# Redesigning an antibody Fv against a DUF3297 family protein

The target was a DUF3297 family protein from Betaproteobacteria.

Target sequence: MNDTPAAPPLPDRLSLDPRSPHHVAAAFQRDIGIRLNGKERSDVEEYCISEGWVKVAAGRTVDRKGRPLLIKLKGTVEAFYR

Starting Fv (heavy chain H: and light chain L:, each numbered sequentially): VH: EVQLVESGPSLVKPSQTLSLTCSVTGDSVNLLYWNWIRKFPGNKLEFMGYIGGFGKIYYKPSLKSRISITRDTSKNQYFLQLNSVTAEDTATYYCARILAGEDYPYGAFAYWGQGTSVTVSS VL: DIQMTQTTSSLSASLGDGITISCRASQDIGDLLNWYQQKPDGTVKLLIYYTSNLASGVPSRFSGSGSGTDYSLTISNLEQEDIATYFCQQYYSLPWTFGGGTKLEIK

Co-folded model of the target and the binder:
């Protein structure tokens, strides 16, 4: 029986959207937490550490494809495995 | 193929906490949106909330003070806790995953568990 | 919250018939409407998403239409396996909400 494999390093930029070029399915082997300016968030769709932003849902309404409408928030971004 | 199975108590006393488990096979609970939906006597369906990637959480506002949705990735399970239940929480509870595909609509439920019946009664 | 109304709570039809089930939203939902089938054994299946797109494995005798606030599910050439309750559901705005259901019986 295999032990839990070591999780890969978290990318600089990662998106939940499988159509995004920044979606890396292997990264989602474990739960990932995101902090913006030291505070953990529960609304992040995409992050970029080097550029210092997260994309979050902008309210309760979706786009014409049924996906969250997103806004970008700037700050210090940390991503971590739980 | 993706399968979801709800489990938990069938009877809960008023004021207690209802705790349910959704066991998932054929997919990882770490991605997409994993939902709880309940059906009341009289066939009314209610979306309760979800958990998604990056620990995304949504709770229906009327339930927000009493509901918690969590997951355990090592067991590939996610959970519902509903605190301070009353007889009005009597329902069949379903876990559900969204449709995955080209559009990724997070409000379209493609896979459902069989449901678990919960009665809240003294 | 967006209210979804299915004014017909039950229908009775014969094998081979066609039927139409109506669903109305309390506001324009931009075609973001799904249909579900719940069989008598309790199993739930997504039939149609985005008003008219058939979900995987759903027979072509099912079709959906509508826009704005008014939507319909049509089932042609009814078969015994179509005995079920049918629910519409909007996914335009959280929280997602469902219609009250329409029970189909085949006589």
């Amino acid at each position: 029986m295999n032990d839990t494999p070591a999780a890969p390093p978290l990318p600089d930029r990662l998106s939940l959207d499988p159509r995004s070029p920044h979606h890396v399915a292997a990264a989602f082997q474990r739960d990932i937490g995101i902090r913006l300016n030291g505070k953990e968030r529960s609304d992040v769709e995409e992050y970029c550490i080097s550029e210092g932003w997260v994309k979050v849902a902008a309210g309760r309404t979706v786009d014409r494809k049924g996906r969250p409408l997103l806004i970008k928030l700037k700050g210090t971004v940390e991503a971590f495995y739980r | 193929e993706v399968q979801l199975v709800e489990s938990g108590p069938s009877l809960v006393k008023p004021s207690q906490t209802l705790s349910l488990t959704c066991s998932v096979t054929g997919d990882s609970v770490n991605l997409l949106y994993w939902n709880w939906i309940r059906k009341f006597p009289g066939n009314k369906l209610e979306f309760m909330g979800y958990i998604g990637g990056f620990g995304k959480i949504y709770y229906k506002p009327s339930l927000k003070s009493r509901i918690s949705i969590t997951r355990d990735t090592s067991k590939n399970q996610y959970f519902l806790q509903l605190n301070s239940v009353t007889a009005e929480d009597t329902a069949t509870y379903y876990c559900a995953r969204i449709l995955a595909g080209e559009d990724y609509p997070y409000g379209a439920f493609a896979y459902w568990g069989q449901g678990t019946s919960v009665t809240v009664s003294s | 919250d967006i209210q979804m109304t299915q004014t017909t709570s039950s229908l009775s039809a014969s094998l081979g018939d066609g039927i139409t089930i109506s669903c109305r939203a309390s506001q324009d939902i931009g075609d973001l409407l799904n249909w579900y089938q719940q069989k008598p054994d309790g199993t739930v299946k997504l039939l149609i998403y985005y008003t008219s797109n058939l979900a995987s494995g759903v027979p072509s005798r099912f079709s959906g239409s509508g826009s704005g606030t008014d939507y319909s599910l049509t089932i042609s050439n009814l078969e015994q396996e179509d005995i079920a309750t049918y629910f519409c559901q909007q996914y335009y705005s959280l929280p997602w909400t469902f219609g009250g259901g329409t029970k189909l019986e085949i006589k």

All structures, and every gain or loss in binding, were computed rather than measured.

## Trial 1

Changing H:leucine 31 to valine and H:isoleucine 57 to serine was predicted to be very harmful. H:Leu31 had rested against target His23 and Phe28, and H:Ile57 had shared a backbone hydrogen bond with target Ser42. The variant could not be placed reliably, leaving it unclear which shorter side chain was responsible. The starting Fv remained the working design.

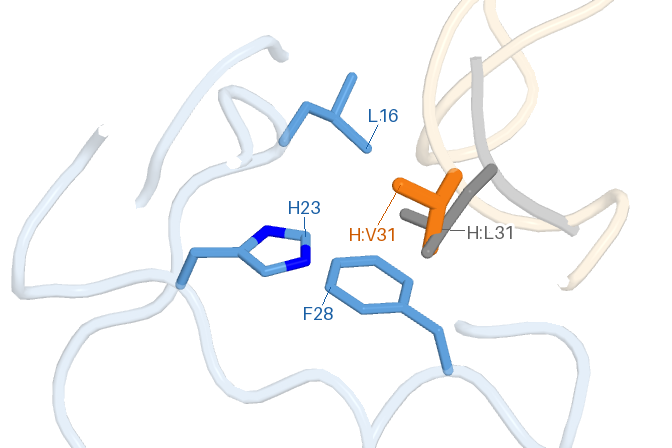
H:leucine 31 to valine near target Leu16, His23 and Phe28, with the old side chain gray, the new one orange and target residues blue. Dashes in these pictures mark polar contacts in a single prediction; the text counts only contacts that most of the models share.

## Trial 2

The replacement of H:alanine 108 to serine was favored by the calculation and entered the working design. Neither residue at this CDR-H3 position touched the target consistently, so the contacts did not explain the gain.

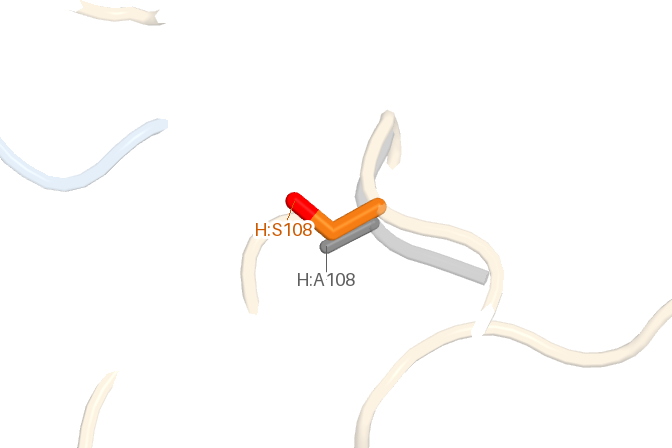
H:alanine 108 to serine, with no target residue near enough to draw.

## Trial 3

Changing H:glycine 53 to methionine was strongly disfavored and was dropped. This CDR-H2 glycine had only grazed target Leu16 and Val44, and the variant had no dependable modelled position. A long side chain may not have fitted there, or the loop may have needed glycine's backbone freedom.

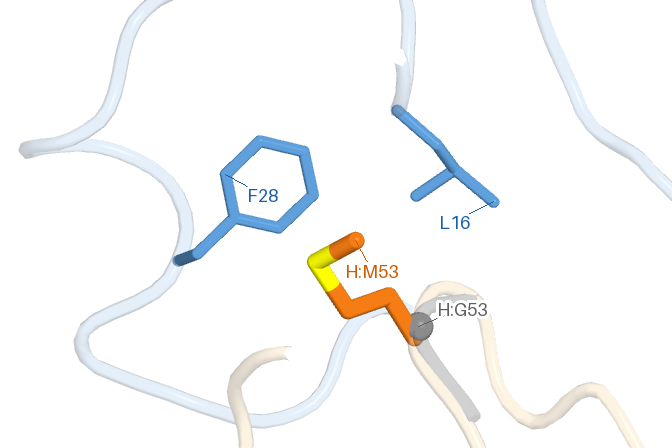
H:glycine 53 to methionine beside target Leu16 and Phe28.

## Trial 4

Together, H:valine 29 to isoleucine and L:tyrosine 91 to lysine were predicted to be helpful, and both were kept. Neither H:Val29 nor H:Ile29 made lasting target contact. In CDR-L3, L:Tyr91 had lain against target Gly66, whereas the lysine just brushed target Val62.

Elsewhere, H:Tyr104 took over from H:Tyr33 in hydrogen bonding to target Glu45 and also met target Asp17. L:Ser93 reached target Thr61, while H:Lys56 lost its packing against target Ser42 and Val44. This rearrangement may have produced the gain, but neither replacement could be credited alone.

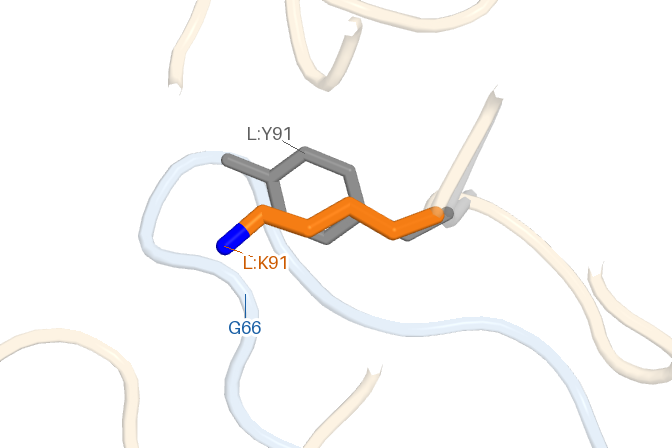
L:tyrosine 91 to lysine beside target Gly66.

## Trial 5

Changing H:proline 105 to threonine was predicted to be harmless, but brought no gain and was not kept. A faint contact between this CDR-H3 position and target Pro68 disappeared. H:Tyr104 let go of target Asp17 and Glu45, while H:Tyr33 recovered its hydrogen bond to that glutamate, perhaps in compensation.

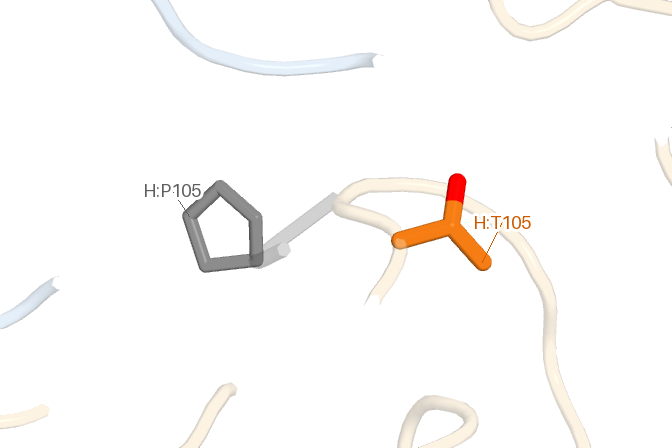
H:proline 105 to threonine, with the old binder laid onto the new pose and no target residue close enough to show.

## Trial 6

A variant combining H:isoleucine 98 to serine and H:leucine 99 to threonine scored above the working design and succeeded it. Neither CDR-H3 position held steady target contact before or after. However, H:Tyr104 gained packing against target Gly66, Arg67 and Pro68, while L:Tyr50 lost a hydrogen bond to the backbone of target Lys65. The smaller, polar pair may have let the loop settle differently.

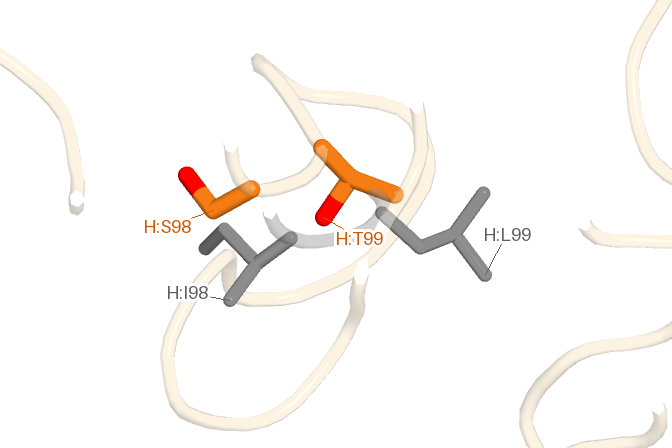
H:isoleucine 98 to serine and H:leucine 99 to threonine, with no target residue within drawing distance.

## Trial 7

Changing H:phenylalanine 54 to leucine scored level with the working design, which kept phenylalanine. This CDR-H2 ring had occupied a largely hydrophobic pocket formed by target Leu14, Leu16, Phe28, Ile32, Ile34, Val44, Glu45 and Tyr47. Leucine suited the same nonpolar surroundings but no longer reached target Leu14, Glu45 or Tyr47. New contacts nearby, including a backbone hydrogen bond between H:Gly55 and target Ile32, may have made up the difference.

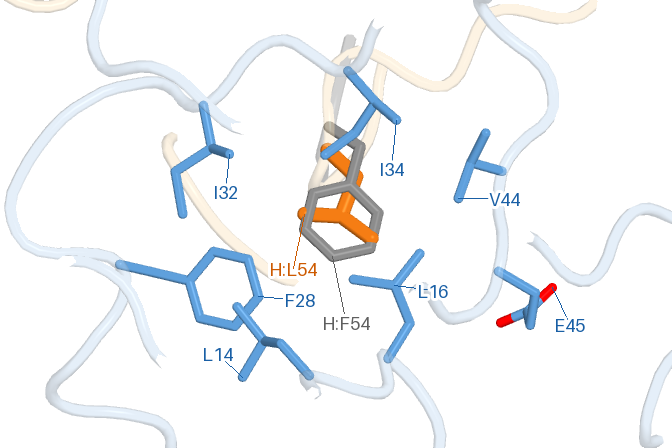
H:phenylalanine 54 to leucine among target Leu14, Leu16, Phe28, Ile32, Ile34, Val44 and Glu45.

## Trial 8

The calculation disfavored H:tyrosine 106 to lysine with L:tyrosine 92 to phenylalanine, and both were dropped. The lysine exchanged the ring's packing against target Val62 and Pro68 for a salt bridge with target Glu45. L:Phe92 preserved the contact with target Thr61 and the backbone hydrogen bond with target Val62. Lost CDR-H3 packing was therefore the likelier cause, though it was not isolated.

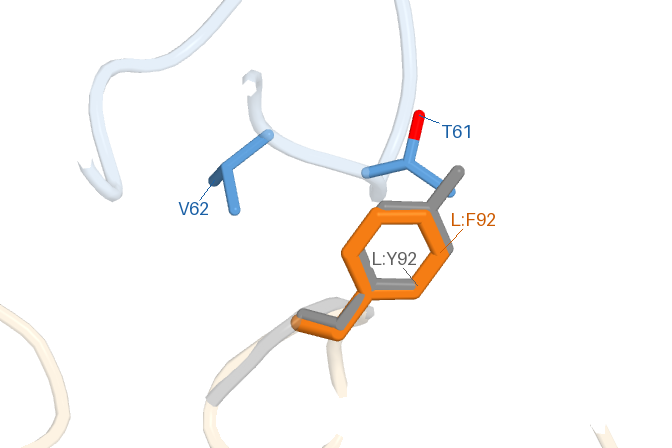
L:tyrosine 92 to phenylalanine beside target Thr61 and Val62.

## Trial 9

Changing L:serine 93 to threonine was predicted to be tolerated but was not adopted. The CDR-L3 serine had leaned on target Thr61, whereas threonine hydrogen bonded to it and touched target Arg60. These added contacts brought no clear computed benefit.

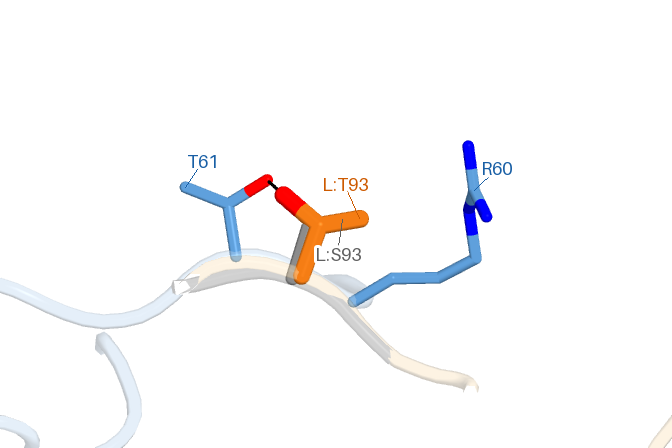
L:serine 93 to threonine beside target Arg60 and Thr61.

## Trial 10

Pairing H:lysine 56 to threonine with H:tyrosine 106 to leucine was inferior by the score, so the working design stood. The short, neutral threonine still touched target Asp43 but lost lysine's salt bridge with target Glu45. Leucine kept contact with target Pro68 but not Val62. Either loss could have mattered.

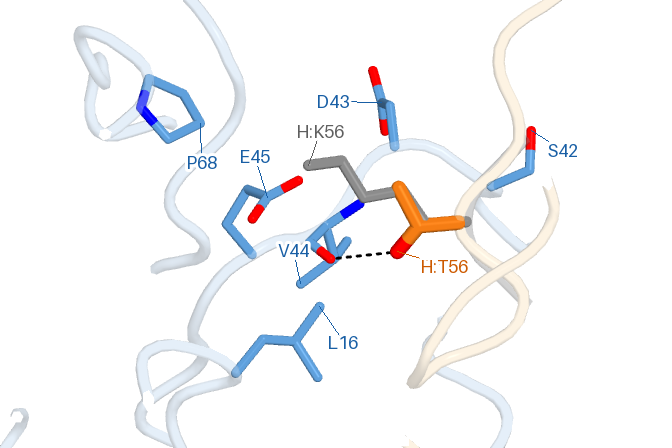
H:lysine 56 to threonine near target Leu16, Ser42, Asp43, Val44, Glu45 and Pro68.

## Trial 11

Changing L:glycine 30 to serine and L:leucine 94 to aspartate was predicted to be severely damaging, and neither was kept. Serine lost glycine's marginal contact with target Arg64. Aspartate formed a salt bridge with target Arg60, but the hydrogen bond joining their two backbones disappeared. The charge pair may have been a poor exchange for that alignment, or serine may have disturbed CDR-L1.

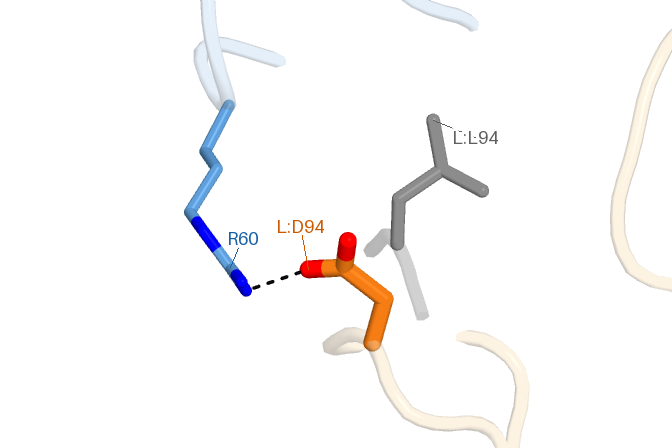
L:leucine 94 to aspartate beside target Arg60.

## Trial 12

The replacement of H:phenylalanine 54 to tryptophan scored far below the working design and was discarded. Tryptophan retained the pocket contacts except target Ile32. Nearby, H:Asn30 shifted its packing from target Arg30 to Phe28, and H:Thr73 lost target Asp31. The larger ring may have fitted poorly and displaced its surroundings.

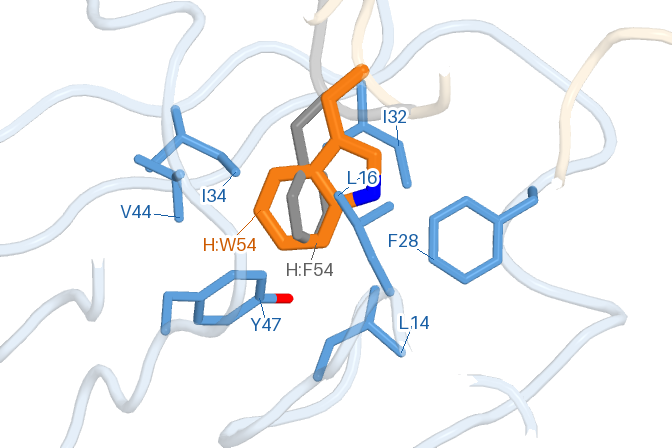
H:phenylalanine 54 to tryptophan among target Leu14, Leu16, Phe28, Ile32, Ile34, Val44 and Tyr47.

## Trial 13

Combining H:phenylalanine 54 to tyrosine with L:tyrosine 92 to proline was strongly disfavored and was set aside. No trustworthy complex emerged. Tyrosine would bring a hydroxyl into the hydrophobic pocket, while proline, lacking an amide hydrogen, might disrupt the backbone pairing with target Val62. Their effects could not be separated.

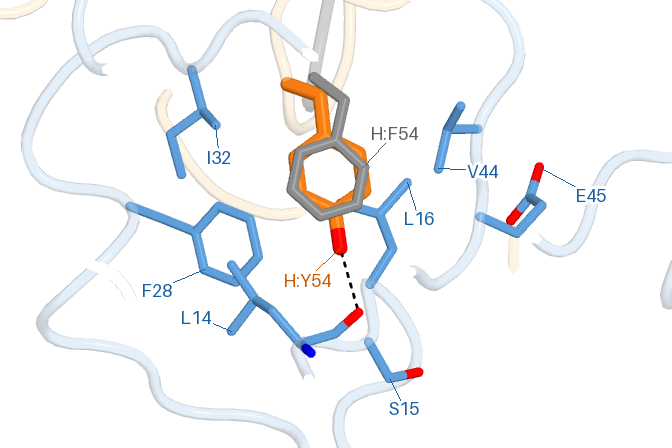
H:phenylalanine 54 to tyrosine near target Leu14, Ser15, Leu16, Phe28, Ile32, Val44 and Glu45.

## Trial 14

Changing H:phenylalanine 54 to asparagine was predicted to be very harmful and was not kept. The binder's placement became uncertain. Asparagine is close in size to the tolerated leucine, which suggested that the difficulty lay in burying a polar amide among nonpolar side chains.

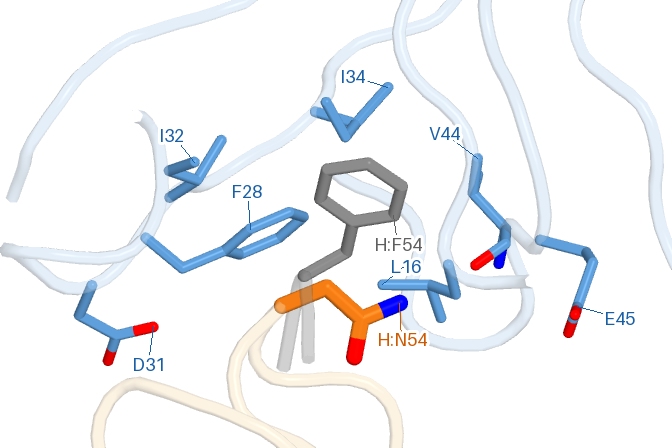
H:phenylalanine 54 to asparagine, laid onto the earlier design's pose, near target Leu16, Phe28, Asp31, Ile32, Ile34, Val44 and Glu45.

## Trial 15

Changing L:tyrosine 50 to lysine was neutral by the score and left the working design unchanged. The CDR-L2 tyrosine had hydrogen bonded to the backbone of target Arg64, whereas lysine only skimmed target Arg64 and Lys65. That bond appeared dispensable, although new packing between H:Asn30 and target Phe28 may have offset its loss.

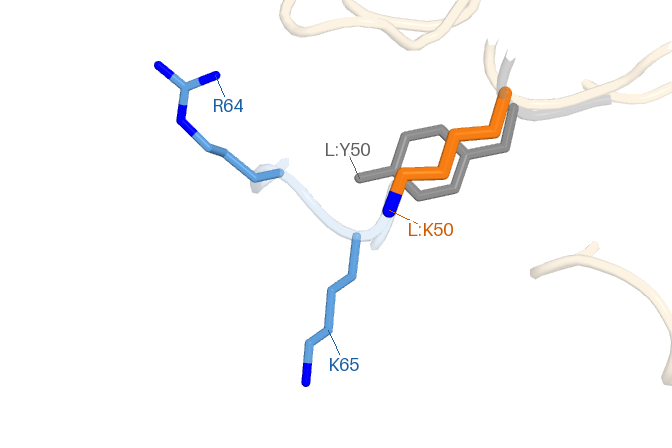
L:tyrosine 50 to lysine beside target Arg64 and Lys65.

## Trial 16

Together, H:lysine 56 to threonine and H:isoleucine 57 to tyrosine were predicted to be harmful and were dropped. Tyrosine preserved both the packing and the backbone hydrogen bond with target Ser42. Threonine made only glancing contacts and lost the salt bridge to target Glu45. As in trial 10, this suggested a role for the positive charge, though the lysine was never replaced alone.

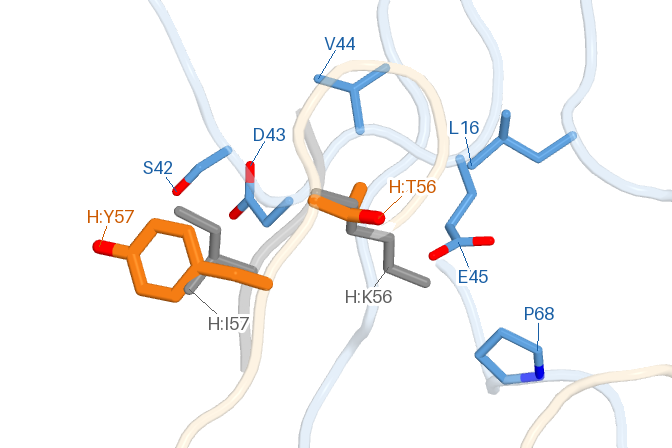
H:lysine 56 to threonine and H:isoleucine 57 to tyrosine near target Leu16, Ser42, Asp43, Val44, Glu45 and Pro68.

## Trial 17

Changing H:glycine 53 to valine was far inferior by the score and was rejected. Glycine had scarcely met target Leu16, while valine pressed against it and target Phe28. Among other shifts, H:Asn30 lost its hydrogen bond to the backbone of target Phe28, and H:Leu31 left target His23. Taken with methionine, this suggested that added bulk disturbed the surrounding fit.

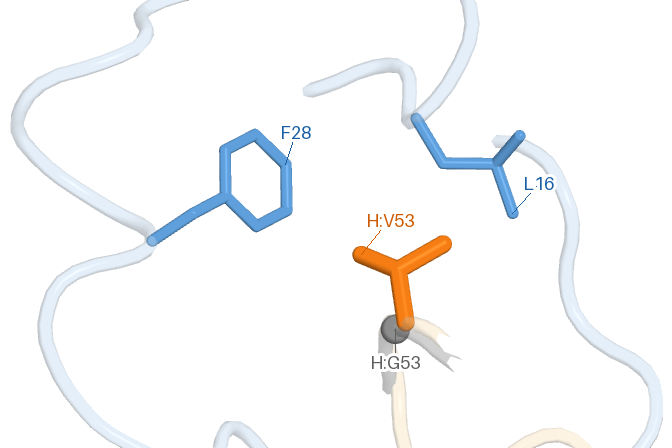
H:glycine 53 to valine beside target Leu16 and Phe28.

## Trial 18

Changing H:asparagine 30 to tryptophan and H:glycine 55 to histidine was predicted to be tolerated, without a gain, and neither was adopted. Tryptophan spread along target Phe28 through Asp31, keeping the hydrogen bond to the backbone of target Gln29 but losing that to Phe28. Where glycine had made little contact, histidine hydrogen bonded to target Asp31 and Arg82 and paired backbones with target Ile32. These positions apparently had room for bulk without rewarding it.

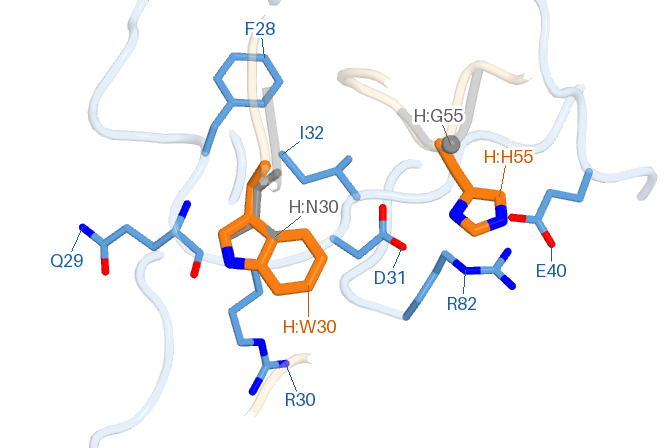
H:asparagine 30 to tryptophan and H:glycine 55 to histidine near target Phe28 through Ile32, Glu40 and Arg82.

## The final design and what the predictions favor

The best design was the one reached in trial 6. It scored far above the start and had a confidently predicted interface. It carried H:valine 29 to isoleucine, H:isoleucine 98 to serine, H:leucine 99 to threonine, H:alanine 108 to serine and L:tyrosine 91 to lysine.

Final sequence: VH: EVQLVESGPSLVKPSQTLSLTCSVTGDSINLLYWNWIRKFPGNKLEFMGYIGGFGKIYYKPSLKSRISITRDTSKNQYFLQLNSVTAEDTATYYCARSTAGEDYPYGSFAYWGQGTSVTVSS VL: DIQMTQTTSSLSASLGDGITISCRASQDIGDLLNWYQQKPDGTVKLLIYYTSNLASGVPSRFSGSGSGTDYSLTISNLEQEDIATYFCQQKYSLPWTFGGGTKLEIK

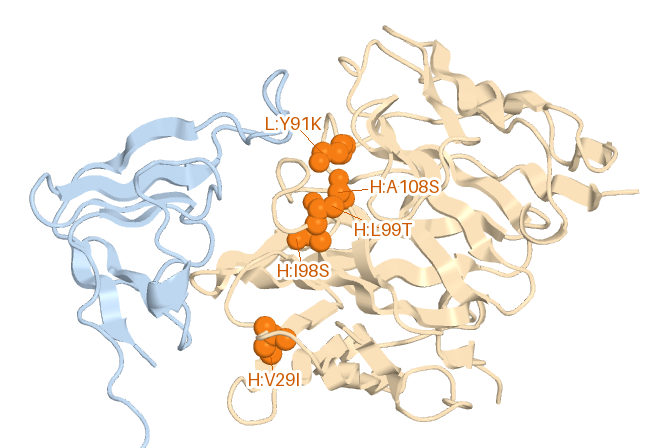
The whole final complex, with the target pale blue, the binder pale orange and side chains that differ from the start as orange spheres.

The predictions favor a medium-sized hydrophobic side chain, H:Phe54 or leucine, in the pocket around target Leu16, Phe28 and Ile34, with H:Gly53 beside it. On the weaker evidence of paired replacements, they also favor positive H:Lys56 facing target Glu45, aromatic H:Tyr106 against target Val62 and Pro68, and nonpolar H:Leu31 against target His23 and Phe28. Backbone hydrogen bonds further support the modelled interface, joining H:Ile57, L:Tyr92 and L:Leu94 to target Ser42, Val62 and Arg60, respectively.

The computed gains came from positions with little direct contact, including small polar residues in CDR-H3, and two of those gains coincided with broader packing by H:Tyr104. The predictions argue against bulk in place of H:Gly53, against polar or oversized substitutes for H:Phe54 and, more tentatively, against trading established packing or backbone pairing for a new salt bridge.